Client: The target is a histone deacetylase from Bacillaceae: MSGSNLVWYASYGSNLDRNRFLCYIEGGTPTGSSKKEVGCRDKTHPLMEKEIIIPHTLYFAKNADRWNNGGVAFIGHGINNEENTLGRMYLITDEQFKDLVCQENNQISIHMDLEEVIKEQSSTFRKSWYGHIVYLGEQDQHPIFTFTSYWDLREVCYQIPSDEYLSTIIRGIKSTYKISDEDLLTYIMSKEGIKGKLSKEHIANLL

The starting nanobody, numbered sequentially, is: QVQLVESGGGLVQPGRSLRLSCAASGYIFIIYYMAWYRQAPGKQRELVASITINGKINYADSVKGRFTISRDNGKNTVYLQMNSLKPEDTAVYYCNVFKFAYWGQGTQVTVSS

Consultant: All structures and binding effects here are model predictions, so experiments might show something different.

Client: The first trial combines F29I, Y32M and K56N. Briefly, what happens to predicted binding?

Consultant: It is greatly impaired. In the starting binder, CDR1's Phe29 rests against the target's Ile52 and Ile144, and Tyr32 against Pro55 and Asn81, while CDR2's Lys56 forms a salt bridge with Glu82. The variant has no reliable pose, and the blame can't be divided among its mutations.

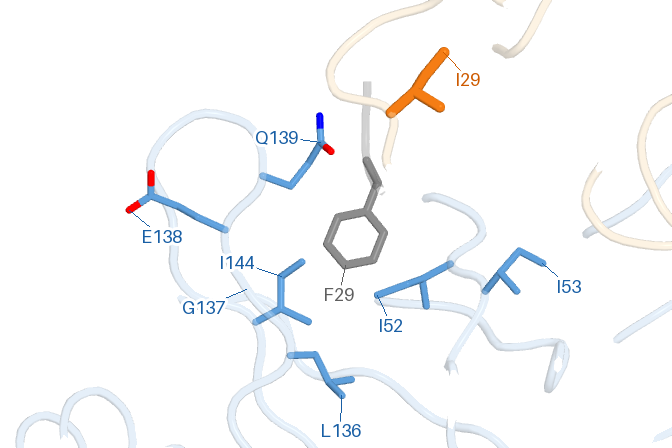
F29I overlaid on the starting pose near Ile52 and Ile144, with the old side chain gray, the new one orange and target residues blue. In every panel, a dashed line is a polar contact in that particular model; the description keeps to bonds found in a majority of the models.

Client: For F29V alone, which way does predicted binding move?

Consultant: Downward. Valine is shorter than phenylalanine and may not reach the target's Ile52 and Ile144 as well. That is tentative, since the variant can't be placed with confidence.

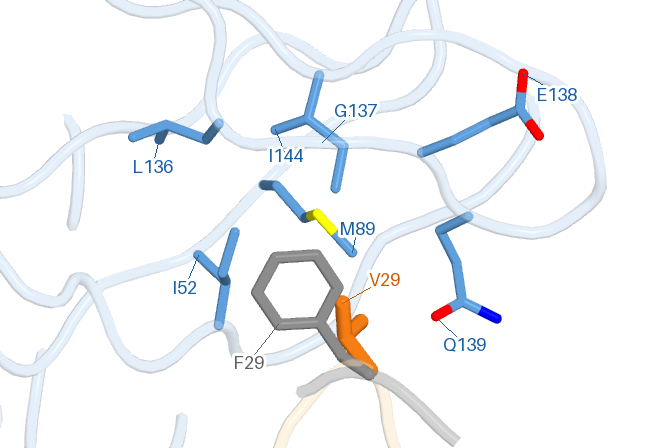
F29V beside the target's Ile52 and Ile144.

Client: Can you tell me how modelled binding shifts, if at all, with F98M?

Consultant: It shifts sharply downward. Phe98, in the binder's CDR3, lies against Ile53 on a target strand. Methionine is also hydrophobic, but leaves the pose uncertain, suggesting that this contact needs a broad, rigid ring.

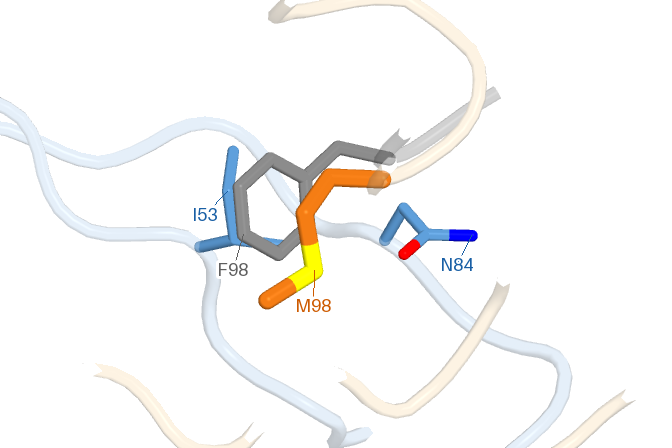
F98M near the target's Ile53 and Asn84.

Client: Do Y32W, Y33T and A101I together leave predicted binding intact?

Consultant: No, they impair it severely, and no dependable pose emerges. The binder's Tyr33 only grazes the target's Asn81 and Asn84, as CDR3's Ala101 does Tyr177. Tryptophan might crowd Pro55, or isoleucine Tyr177, but the trial separates neither effect from the loss of Tyr33.

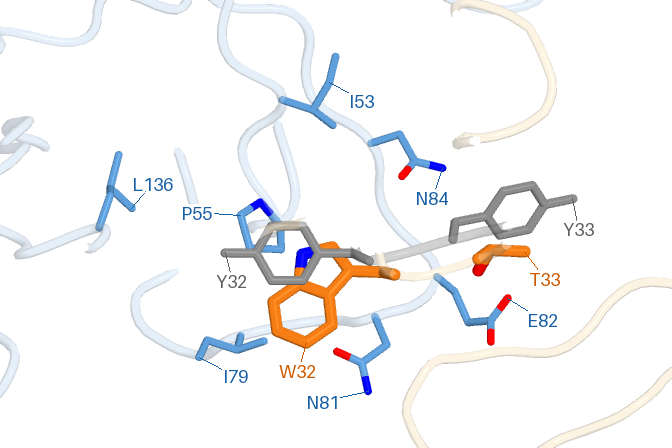
Y32W and Y33T near the target's Pro55, Asn81 and Asn84.

Client: Is binding expected to be better after Y33D, I53F and Y102W, or not?

Consultant: Not better; it's far worse, with no settled pose. In the current lead, the binder's own Ile53, in CDR2, touches the target's Asn81, and CDR3's Tyr102 both contacts and hydrogen-bonds to Glu51. Tryptophan could disrupt that bond, and Asp33 brings negative charge toward an acidic target loop. Any of the mutations might be responsible.

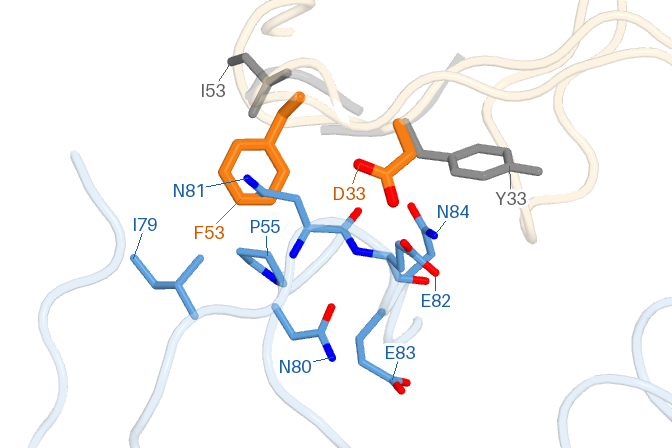
I53F and Y33D overlaid on the starting pose near the target's Asn81, Glu82 and Asn84.

Client: Where does T52Y land relative to the current lead?

Consultant: Far below it in predicted binding. The binder's small Thr52, in CDR2, sits against the target's Asn81. The tyrosine variant has no trustworthy placement, perhaps because there is too little room for a ring beside that loop.

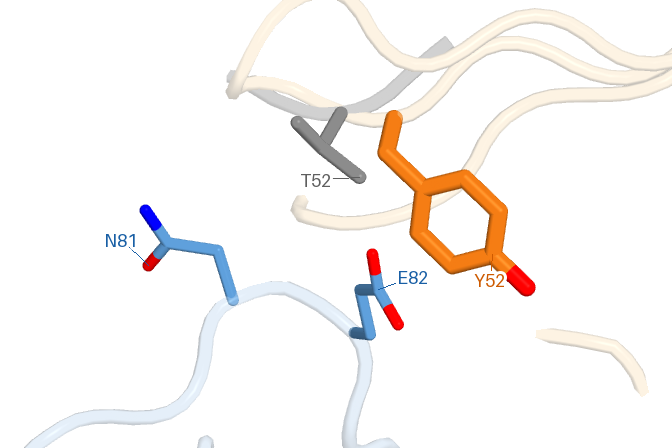
T52Y beside the target's Asn81 and Glu82.

Client: What does Y32F do to predicted binding?

Consultant: It improves it, and this variant becomes the current lead. Phe32 keeps tyrosine's contacts with the target's Pro55 and Asn81 and also reaches Ile53 and Asn84. Only a hydroxyl is removed, so the ring plausibly settles more closely into a partly nonpolar site without having to bury a polar group.

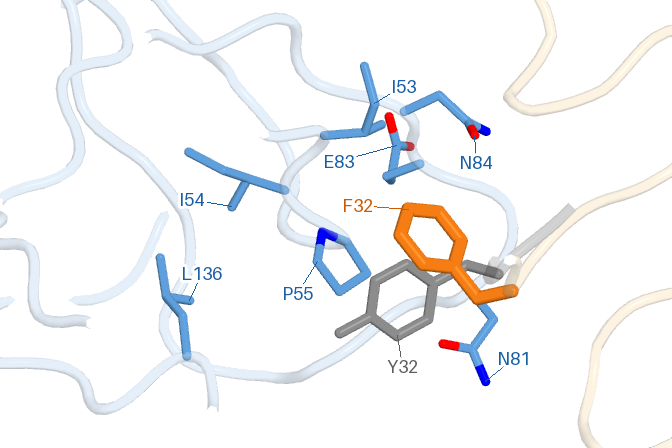
Y32F among the target's Ile53, Pro55, Asn81 and Asn84.

Client: With F32L on that design, what is the direction of any predicted change?

Consultant: Steeply downward, and the pose becomes unreliable. Leucine keeps the hydrophobic character but lacks the flat face that spans the target's Ile53, Pro55, Asn81 and Asn84. Shape appears to matter here as well as greasiness.

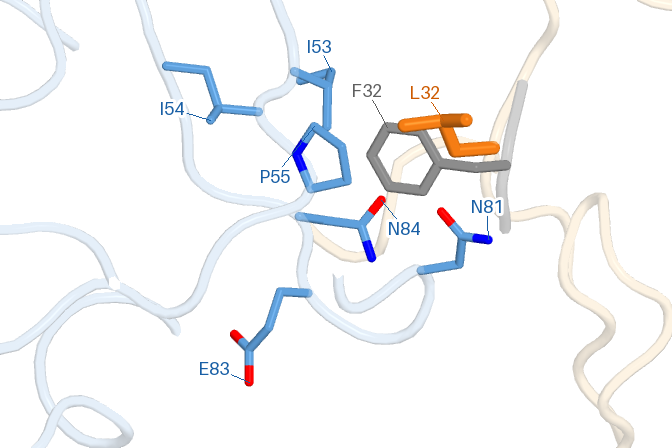
F32L near the target's Ile53, Pro55 and Asn81.

Client: How does modelled binding shift with K99N?

Consultant: It shifts a long way down. The binder's Lys99, in CDR3, lies along the target's Asn84. Asparagine is shorter and uncharged, so it may lose both that contact and a general attraction to the acidic loop. With no salt bridge seen beforehand and no firm pose afterward, this remains an inference.

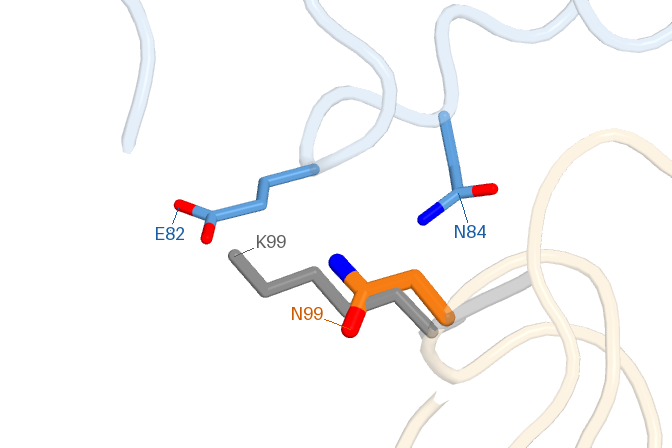
K99N near the target's Glu82 and Asn84.

Client: Is predicted binding preserved with F100V?

Consultant: No, it is badly impaired. Phe100, in the binder's CDR3, leans on Thr186 and Tyr187 in a target helix. Valine is probably too short to cover that surface, and the variant finds no convincing pose.

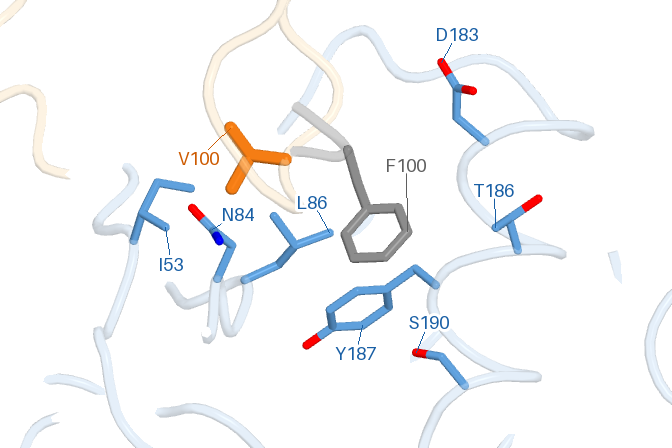
F100V overlaid on the current lead's pose near the target's Thr186 and Tyr187.

Client: Is predicted binding any better after Y27L, F29W and F32Y?

Consultant: No, it's much worse. Tyr27, in the binder's CDR1, touches the target's Lys50, Glu51 and Gln139 and hydrogen-bonds to the Glu51 backbone, whereas Leu27 makes no lasting contact. Trp29 merely brushes Ile52, Ile53 and Gln139, and Tyr32 gives up Ile53 and Asn84. The binder's Ile28 gains a contact with Gln139, apparently too little to compensate. Only the return to Tyr32 has been compared separately, and tyrosine is the poorer choice there.

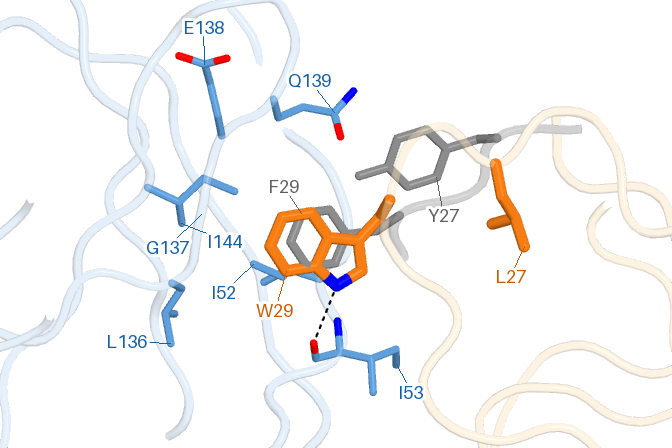
F29W and Y27L, with the target's Ile52, Gln139 and Ile144.

Client: Where do F32Q, N54Y and F100H together land against the current lead?

Consultant: Far below it in the predictions, without a credible pose. The binder's phenylalanines facing the target's Pro55 and Tyr187 both become more polar, while CDR2's Asn54, which only skims Asn81, becomes bulky. Losing those rings fits the earlier trials, but no mutation is isolated.

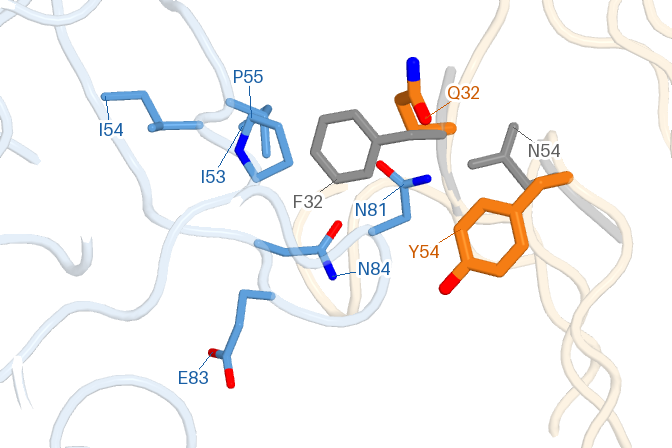
F32Q and N54Y overlaid on the current lead's pose near the target's Pro55 and Asn81.

Client: In brief, F100Y and predicted binding?

Consultant: It improves, so Tyr100 joins Phe32 in the current lead. The ring stays against the target's Thr186 and Tyr187, now also touches Asn84, and adds a hydrogen bond to Ser190. A hydroxyl seems to pay off here because it finds a partner, something not seen at binder position 32.

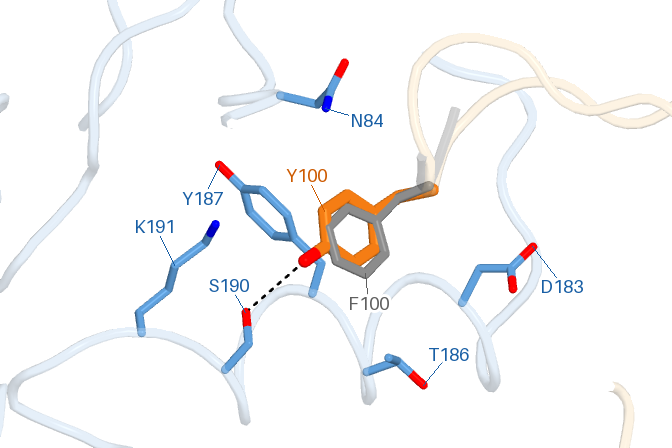
F100Y with the target's Asn84, Thr186, Tyr187 and Ser190.

Client: For A101R, which direction does modelled binding take?

Consultant: Strongly downward. In the current lead, Ala101 fits against the target's Tyr177. Arginine is long and charged, and probably can't be accommodated where a methyl group sits, though the pose is too uncertain to show a clash.

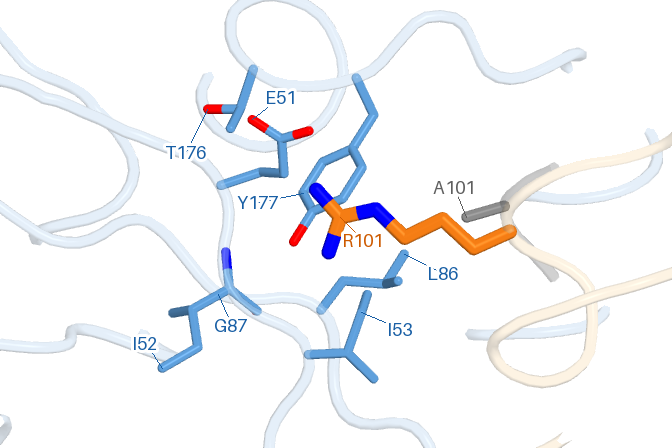
A101R overlaid on the current lead's pose near the target's Glu51, Ile53 and Tyr177.

Client: How does predicted binding shift with F29N, N54D and K56N?

Consultant: It shifts upward, and all three mutations are kept. The binder's Asp54 hydrogen-bonds to the target's Asn81, which Asn54 hardly reached. Asn56 replaces lysine's salt bridge to Glu82 with a hydrogen bond, and the binder's Thr52 gains contact with Glu82. Asn29 trades phenylalanine's hydrophobic contacts for glancing ones with Glu138, Gln139 and Ile144.

A closer polar fit in CDR2 may explain the gain, but no mutation can be credited alone. Evidently neither that salt bridge nor Phe29 is indispensable, and the contacts don't explain why Asn29 is tolerated here when Val29 alone does worse.

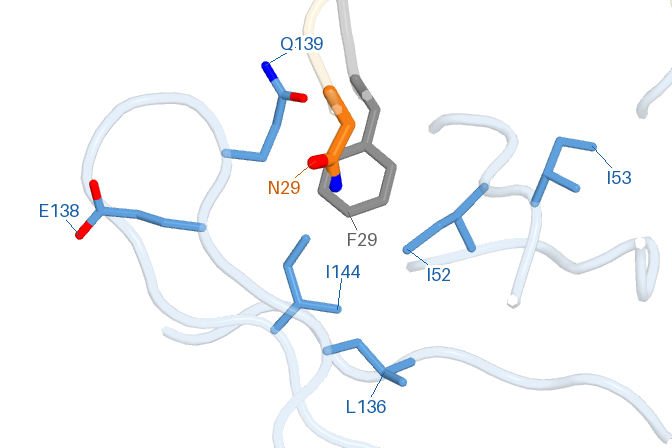
F29N near the target's Glu138, Gln139 and Ile144.

Client: Which design is best overall?

Consultant: That last variant, carrying F29N, Y32F, N54D, K56N and F100Y. It has a confidently modelled interface and is predicted to bind far better than the start: QVQLVESGGGLVQPGRSLRLSCAASGYINIIFYMAWYRQAPGKQRELVASITIDGNINYADSVKGRFTISRDNGKNTVYLQMNSLKPEDTAVYYCNVFKYAYWGQGTQVTVSS

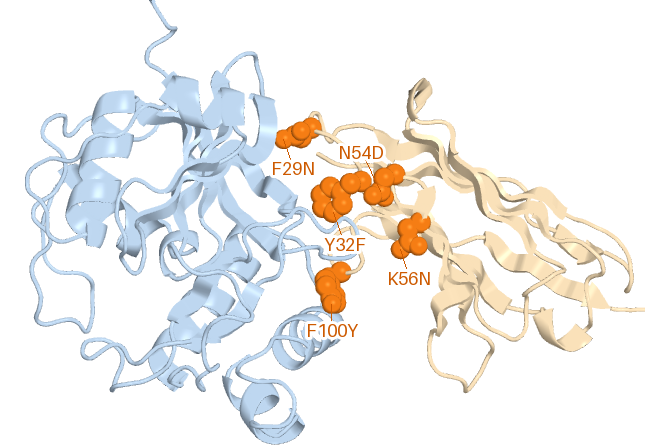
The final complex, with the target pale blue, the binder pale orange and side chains that differ from the start as orange spheres.

Client: What does this target want from a binder?

Consultant: The predictions favor aromatic rings at the core: Phe32 against the target's Ile53, Pro55 and Asn81, Phe98 against Ile53, and Tyr100 against Asn84, Thr186 and Tyr187. Tyr100's hydrogen bond to Ser190 doesn't appear in the final model, so its ring contacts are the firmer lesson. They also favor long Lys99 beside Asn84 and small Ala101 beside Tyr177.

Along the target's Asn81 and Glu82, they favor compact polar side chains, with the binder's Thr52 in close contact and Asp54, Asn56 and Asn58 forming hydrogen bonds. Elsewhere, the binder's Tyr33 touches Glu82 and Asn84, Ile28 meets Gln139, and Tyr102 hydrogen-bonds to Glu51. Framework residues Arg45 and Trp103 engage the target's Asp183 through a salt bridge and a hydrogen bond, respectively, though no trial tests them.

The predictions argue against swapping the rings at binder positions 32, 98 and 100 for aliphatic side chains, restoring the hydroxyl at 32, shortening Lys99 to asparagine, or putting bulk at 52 or 101.